# Changes to a minibinder for a DUF995 protein

The target is a DUF995 domain-containing protein from Roseovarius azorensis.

Target sequence: MRADWNIFDPEEQLVQGNIHKPDFDIASGKEQGLSLKRIDAQEVARMYFGKTWRWEDGHAYFGNNGALTATAENNSVGEGKWYVTGKGELCIEARWSSANYDSVDNKRCWAHAGDNSARIWQTPTSDMRAWHVFEPGKNLINGNPYARRFTHLKRKSDG

Starting minibinder: MFIITFYVYKGGKWVKVGSSKPLPGSTSADRVLVKIDSSSDDLDDLFKVADEVEKKFLKTNKYDAEIYIGMNKDGKFQINILFYKV

The predicted pose of the binder on its target:
């Protein structure tokens, strides 16, 4: 079932390692002193523009005029667009393909918020209770350091 | 300095309807594109103008927005805001 394969799933790493749903109430600020405020769309867009989001088995480059290029597990490649919604949601719409699988279209979005200690929190919009700490200085790399890998894998994917 | 250009999607094509700071009034177009071109390299000022345009447009129209950031061929930053009906 193609809907089950794990292409471009950076939240899988975060869910497994940092935030589990039983822990959501702690991160949601129900405990004293924690308050989350959504980050403006312009600030989110600036956070990602010209950067690469890196996770365990892949990466996504947020290029000029909404160009999105990515690689993921199983040597798959993603091509498409990125944008930020008026609600400050970072969205990726990409077609994913590999030598071993038919292409699939996928859309994923993430909301962003700041707390009163200047930490940034992120959650997939598919689960607005799965907030986890997001560190742009560690998770986002300037430029497109994986451009040659993308080109190599895309050539193989095209045949 | 900023140039703000408005397009509506009409008959399968983007049609330019203005290039000034006044936002269009109400519209029946399914999609509206606002292109904001900057003559400066200061991205902060460009984002401030884009935020003002977005907020004013959404106040008077029933659309959602998609924000795209880029650089034109002259190396100047540009923001495109696609408004579409919900």
């Amino acid at each position: 079932m193609r809907a089950d394969w794990n292409i471009f799933d950076p939240e899988e790493q975060l869910v497994q390692g940092n935030i589990h749903k039983p822990d959501f109430d702690i991160a949601s600020g129900k405990e004293q002193g924690l308050s989350l405020k959504r980050i403006d769309a312009q600030e989110v867009a600036r956070m990602y523009f010209g950067k690469t989001w890196r996770w365990e088995d892949g990466h996504a480059y947020f290029g000029n005029n909404g160009a999105l290029t990515a690689t993921a597990e199983n040597n798959s490649v993603g091509e498409g667009k990125w944008y930020v919604t008026g609600k400050g949601e970072l969205c990726i719409e990409a077609r994913w393909s590999s030598a071993n699988y038919d292409s699939v279209d996928n859309k994923r979005c993430w909301a962003h918020a700041g707390d009163n200690s200047a930490r940034i929190w992120q959650t997939p919009t598919s689960d607005m209770r799965a907030w986890h700490v997001f560190e742009p200085g560690k998770n986002l790399i300037n430029g497109n350091p994986y451009a040659r890998r993308f080109t190599h894998l895309k050539r193989k994917s095209d045949g | 300095m900023f140039i703000i250009t408005f397009y509506v999607y009409k008959g399968g094509k983007w049609v330019k309807v203005g290039s000034s700071k006044p936002l269009p009034g109400s519209t029946s177009a399914d999609r509206v594109l606002v292109k904001i071109d900057s003559s400066s390299d200061d991205l902060d000022d460009l984002f401030k103008v884009a935020d003002e345009v977005e907020k004013k447009f959404l106040k008077t129209n029933k659309y959602d927005a998609e924000i795209y950031i880029g650089m034109n061929k002259d190396g100047k930053f540009q923001i495109n805001i696609l408004f579409y009906k919900v």

All structures and outcomes described here are computed predictions, not measurements.

## Trial 1: D51N+L58E+N61M

All three changes lie in the binder's helix, where D51 rests against target Q42, while L58 and N61 make no lasting contact with the target. Predicted affinity increases over the starting design, and this variant becomes the baseline, the design on which further changes are made and judged. N51 keeps the contact with Q42, E58 grazes target G86, and M61 remains clear. Removing a negative charge near the target's acidic D40 may help, but no change is tested alone.

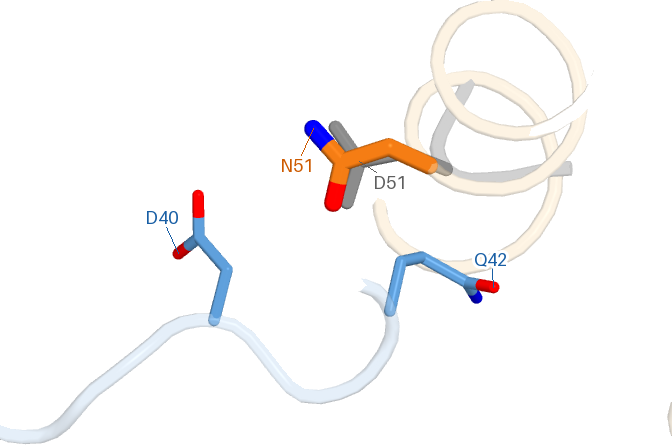
D51N beside target D40 and Q42, with the old side chain gray, the new one orange and target residues blue. Each close-up shows one of several predicted models, with close polar atoms joined by dashes; the description keeps to bonds found in a majority of the models.

## Trial 2: I69W+G70W

In the binder's fourth strand, I69 lies against target A45 and F49 and forms a backbone hydrogen bond with target N65. G70 only brushes target F49, N64 and N65. Predicted affinity is lower with the two tryptophans, and the baseline stays. W69 keeps the old contacts, reaches target R46 and hydrogen-bonds to target Q42, while W70 leans on N65. Despite these additions, the large rings may crowd the place where the backbones meet.

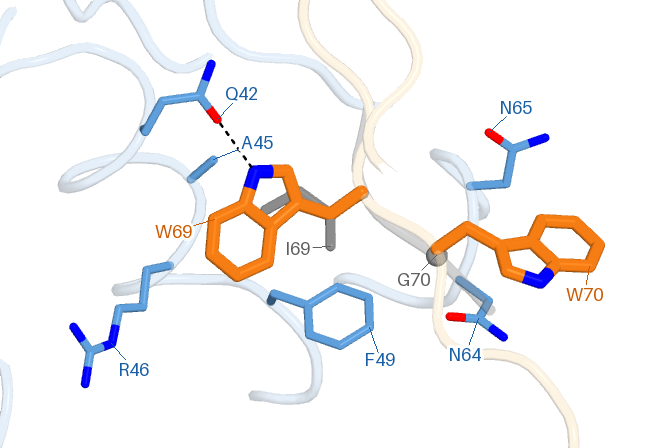
I69W+G70W among target Q42, A45, R46, F49, N64 and N65.

## Trial 3: E54I

E54, in the binder's helix, hydrogen-bonds to target Q42. Isoleucine here gives higher predicted affinity and joins the baseline. I54 itself only skims target G86, but the binder settles differently: its L33 meets target F8, its D44 hydrogen-bonds to Q42, and its F47 trades target R46 for A45. The benefit may come from this repositioning, or from no longer holding a charged group at the edge of the interface.

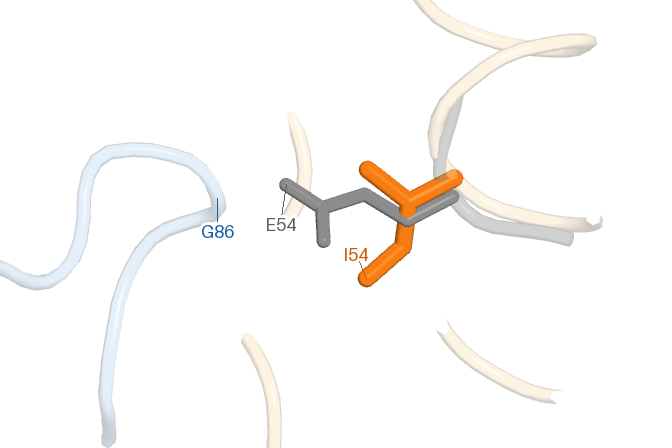
E54I near target G86, with the old binder laid onto the new pose.

## Trial 4: L33M

L33, in the binder's third strand, sits against target F8. Predicted affinity decreases, so leucine is retained. M33 finds no stable partner on the target, the binder moves, and binder N80 also loses touch with F8. Branched leucine probably supports this aromatic ring better than the more flexible methionine does.

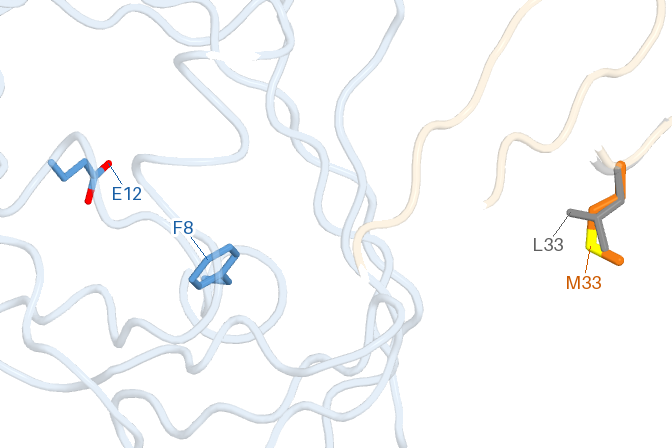
L33M with target F8 and E12.

## Trial 5: R31K

R31 belongs to the same strand and has no persistent contact with the target. With lysine, predicted affinity is essentially unchanged, and the baseline keeps arginine. K31 does not engage the target either, as might be expected when one long, positive side chain replaces another outside the interface.

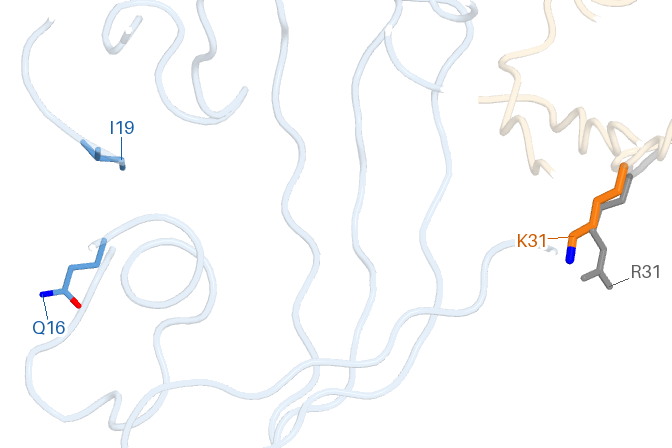
R31K with target Q16 and I19.

## Trial 6: S19L

S19, in the binder's second strand, makes no regular contact with the target. The leucine variant has lower predicted affinity and is set aside. L19 gains no partner, yet the binder shifts, separating its L33 from target F8 and breaking the hydrogen bond from its D44 to target Q42. The effect seems indirect, and the contacts do not show what causes the movement.

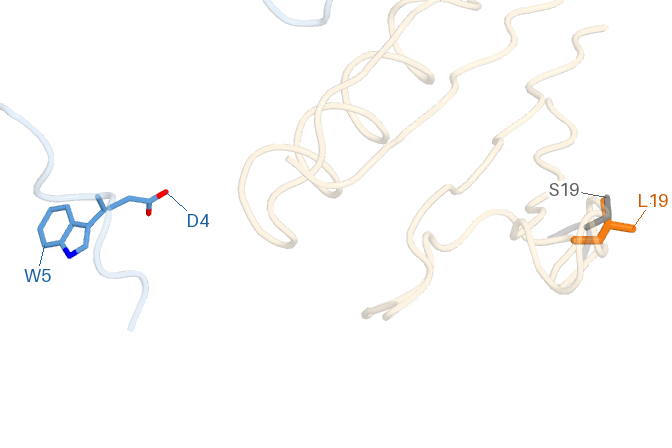
S19L with target D4 and W5.

## Trial 7: I69G+F83L

Binder I69 touches target A45 and F49 and pairs its backbone with target N65. F83, in the binder's fifth strand, stays clear of the target. Predicted affinity is higher, and both changes enter the baseline.

G69 gives up the side-chain contacts but preserves the backbone bond, and L83 remains outside the interface. As the binder repositions, its F47 leaves A45, gains a hydrogen bond to target Q42 involving the backbone, and lies against target E43 and R46. Binder D44 loses its hydrogen bond to Q42 and its salt bridge with R46. Less bulk at position 69 may let the binder seat better, which would also fit the tryptophan result, although F83L could contribute.

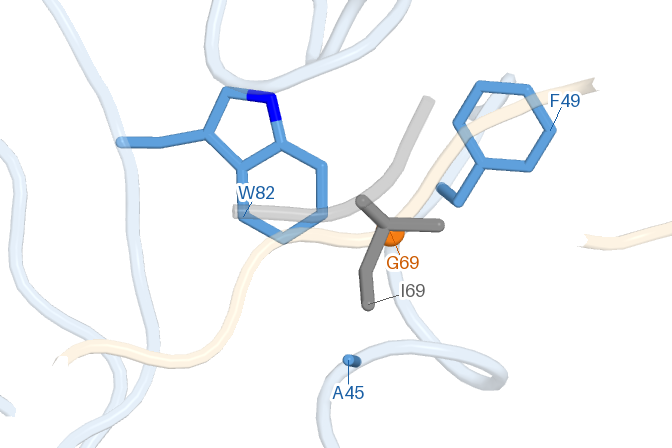
I69G facing target A45, F49 and W82.

## Trial 8: T60E+F77I

T60 is a helix residue of the binder with no sustained target contact, whereas F77, in the fifth strand, nestles against target R46 and F49. Predicted affinity decreases sharply, and neither change is kept.

E60 touches nothing on the target, and I77 holds F49 but exchanges R46 for target N64. Binder F47 slides toward target A45 and F49, losing target E43 and the hydrogen bond to target Q42, and binder A50 leaves Q42 as well. The salt bridge from binder D44 to R46 returns. A likely explanation is that isoleucine cannot replace a flat ring suited to both an arginine and another aromatic residue.

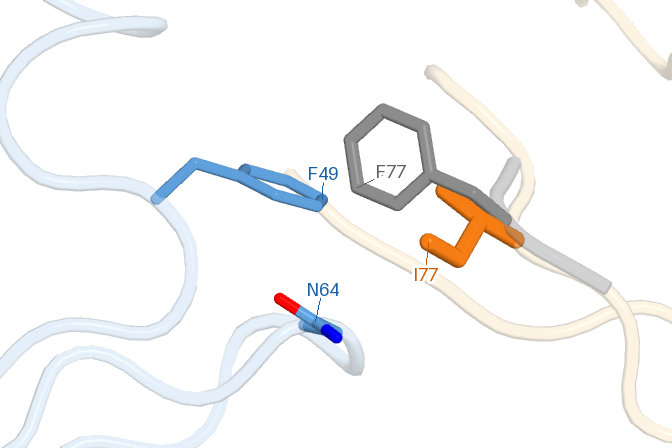
F77I beside target F49 and N64, with the old binder laid onto the new pose.

## Trial 9: I67L

I67, in the binder's fourth strand, contacts target A41, V84 and T85, and its backbone hydrogen-bonds to that of V84. Leucine brings lower predicted affinity, leaving the baseline as it was. L67 keeps A41 and V84, including the bond, but swaps T85 for target Q42. The binder moves, and its A65 gains a backbone bond with target G86. Isoleucine branches next to the backbone, which favors strands and probably fits this site better.

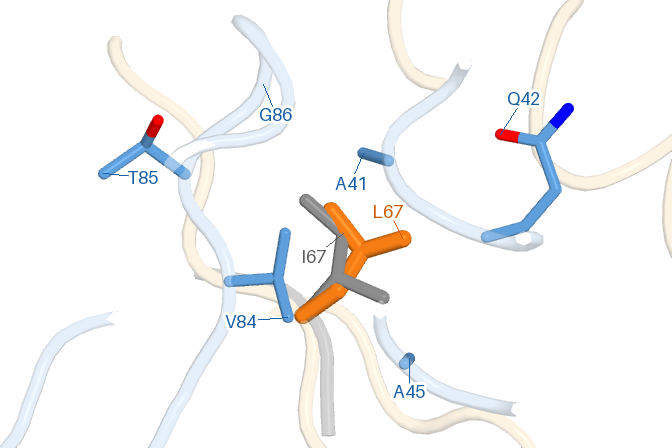
I67L surrounded by target A41, Q42, A45, V84, T85 and G86.

## Trial 10: Y9L+I67L+M71L

Y9, in the binder's first strand, has no lasting target contact. Binder I67 touches target A41, V84 and T85, and binder M71 lies against target F49 while hydrogen-bonding through the backbone to target N64. Predicted affinity decreases, and the baseline stands.

L9 stays clear, and L71 reproduces the methionine's contacts. L67 touches A41 and target Q42 and keeps its backbone bond to V84, but no longer fits against V84 or T85. Binder A65 again bonds to target G86. Since I67L is unfavorable alone, it could account for the result, leaving the other changes unresolved.

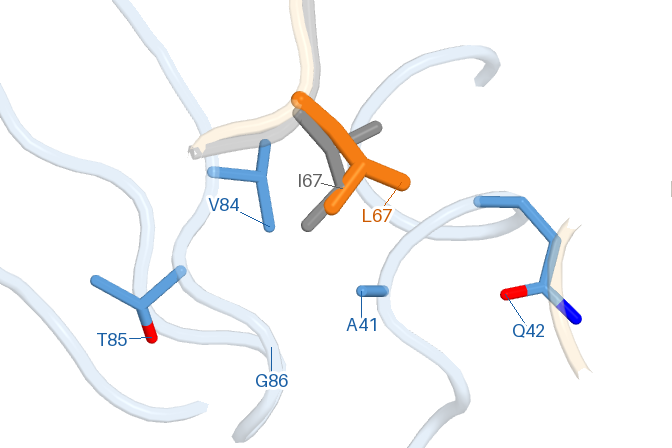
I67L with target A41, Q42, V84, T85 and G86, the old binder laid onto the new pose.

## Trial 11: V53A+F77I

V53, in the binder's helix, does not engage the target, while binder F77 spans target R46 and F49. Predicted affinity is much lower, so the variant is dropped. A53 makes no contact, and I77 again touches F49 and target N64. The rearrangement of trial 8 recurs, with binder F47 and A50 losing the same interactions. Seeing this with different companion changes points to F77I as the probable cause, though it is never tested alone.

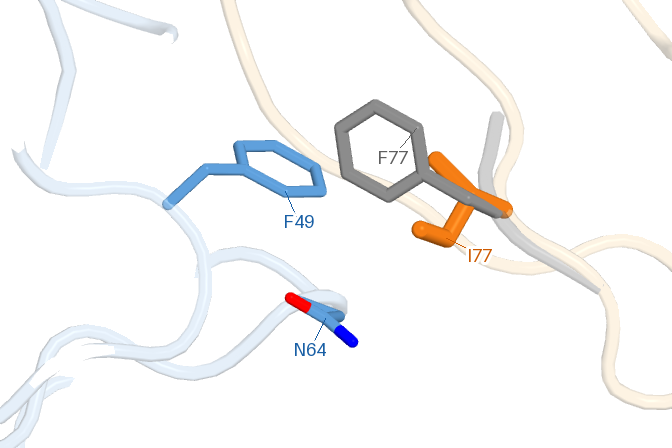
F77I near target F49 and N64, with the old binder laid onto the new pose.

## Trial 12: F47E+E66Q+F77L

Binder F47 covers target Q42, E43 and R46 and hydrogen-bonds to Q42. Binder E66, in the fourth strand, forms a salt bridge with target K81 and rests on target Y83, and binder F77 touches R46 and target F49. A large decrease in predicted affinity follows, and the baseline is retained. The variant cannot be placed reliably on the target, so its contacts are unknown. Losing two rings and a charge pair at once plausibly removes too much support.

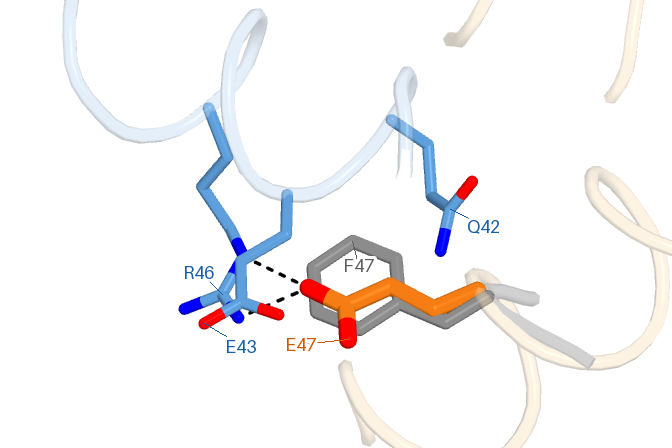
F47E with target Q42, E43 and R46.

## Trial 13: I54T+E66M+G70V

Binder I54 lightly touches target A41, Q42 and G86. Binder E66 pairs with target K81 and contacts target Y83, while binder G70 brushes target F49, N64 and N65. Predicted affinity is far lower, with no dependable model of the complex, and none of the changes is adopted. Methionine cannot form the salt bridge, and valine may crowd the neighboring backbone bonds, but their effects cannot be separated from that of I54T.

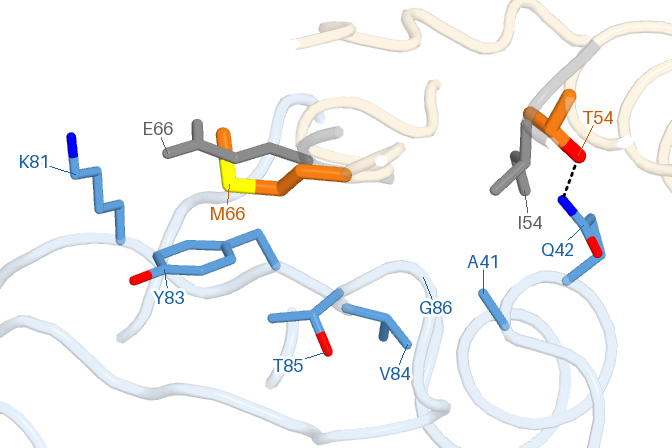
E66M and I54T with target A41, Q42, K81, Y83, V84, T85 and G86.

## Trial 14: S28N

S28 lies in a binder loop away from the target. Predicted affinity stays about level, and serine remains in the baseline. N28 is also out of reach, and although binder I67 loses its contact with target T85, this distant exchange of small polar residues appears to matter little.

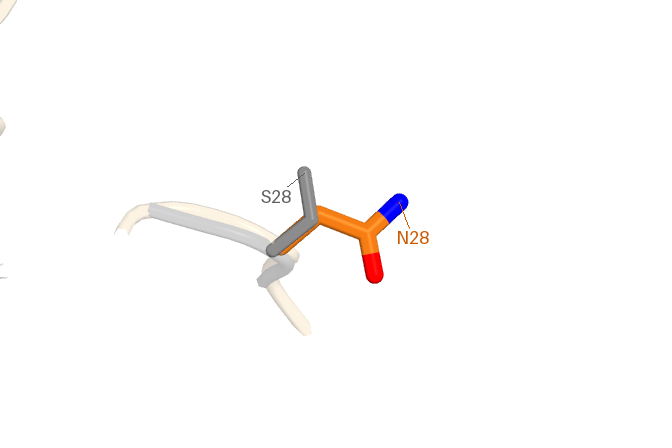
S28N, with no target residue close enough to be drawn.

## Trial 15: L43Q+A65Q+G70R

L43, in the binder's helix, leans against target R46. In the fourth strand, A65 skims target V84, T85 and G86, and G70 skims target F49, N64 and N65. Predicted affinity decreases greatly, and the baseline is unchanged.

Binder Q43 only grazes R46, while Q65 presses against G86 and R70 contacts and hydrogen-bonds to N65. The binder shifts, parting its F47 from target E43, its I67 from target A41 and its Y68 from target Y83. The longer side chains may prop the strand away from the target, and weaker cover of R46 may add to the cost.

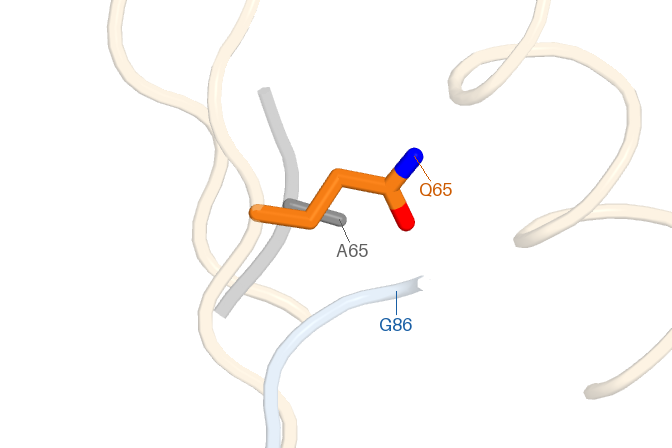
A65Q next to target G86.

## Trial 16: F47Q+A65R+M71Y

Binder F47 lies across target Q42, E43 and R46, binder A65 lightly touches target V84 to G86, and binder M71 contacts target F49 and bonds to target N64. Here predicted affinity is much lower, and the changes are discarded. The prediction yields no trustworthy arrangement of the two proteins. Loss of the ring at position 47, added bulk at either end of the strand, or both could be responsible.

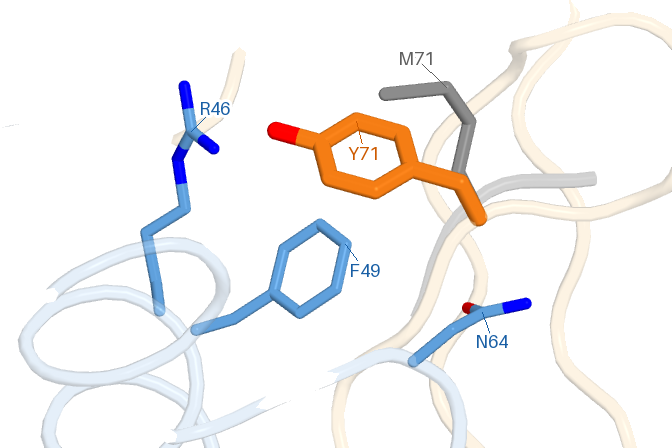
M71Y with target R46, F49 and N64, the variant laid onto the earlier design's pose.

## The resulting design

The best design is the baseline from trial 7, carrying D51N+E54I+L58E+N61M+I69G+F83L. Its interface is modelled with confidence, and its predicted affinity is far higher than that of the starting design.

Final sequence: MFIITFYVYKGGKWVKVGSSKPLPGSTSADRVLVKIDSSSDDLDDLFKVANEVIKKFEKTMKYDAEIYGGMNKDGKFQINILLYKV

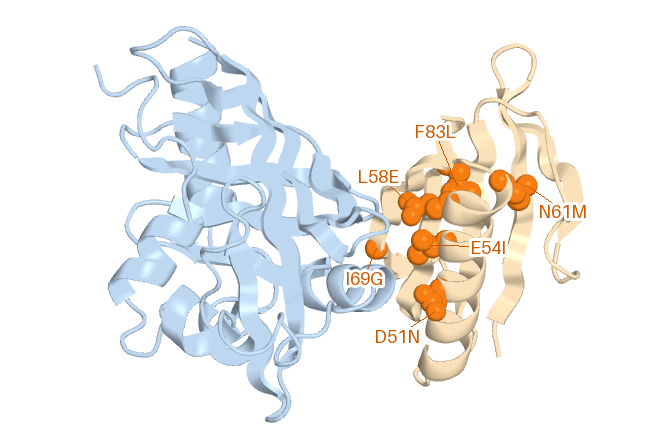
The final complex, with the target pale blue, the binder pale orange and side chains that differ from the start as orange spheres.

## What this target wants from a binder

The predictions favor a binder strand anchored by hydrogen bonds: I67 to the backbone of target V84, G69 to that of target N65, and M71 to target N64. Isoleucine suits position 67 better than leucine. The best design has small residues at 65, 69 and 70, and every variant that enlarges them has lower predicted affinity, though always with several changes at once. Along the same strand, acidic E66 complements target K81, and aromatic Y68 covers target N65, G66 and Y83.

Against the target's helix, the predictions favor a largely nonpolar surface. Binder F47 covers target Q42, E43 and R46, and binder F77 bridges R46 and target F49. Every variant lacking either ring has far lower predicted affinity, although neither is replaced alone. Binder L43 supports R46, binder A50 and I79 meet Q42, and isoleucine is preferred to glutamate at position 54.

The changes to avoid, on these predictions, are replacing the two phenylalanines, crowding the anchoring strand, and giving up the charge at position 66, the last on weaker evidence. L33M and S19L are also unfavorable, while the conservative changes at 28 and 31 are tolerated. An added hydrogen bond or salt bridge is a poor guide by itself, since how the whole binder seats appears to matter more.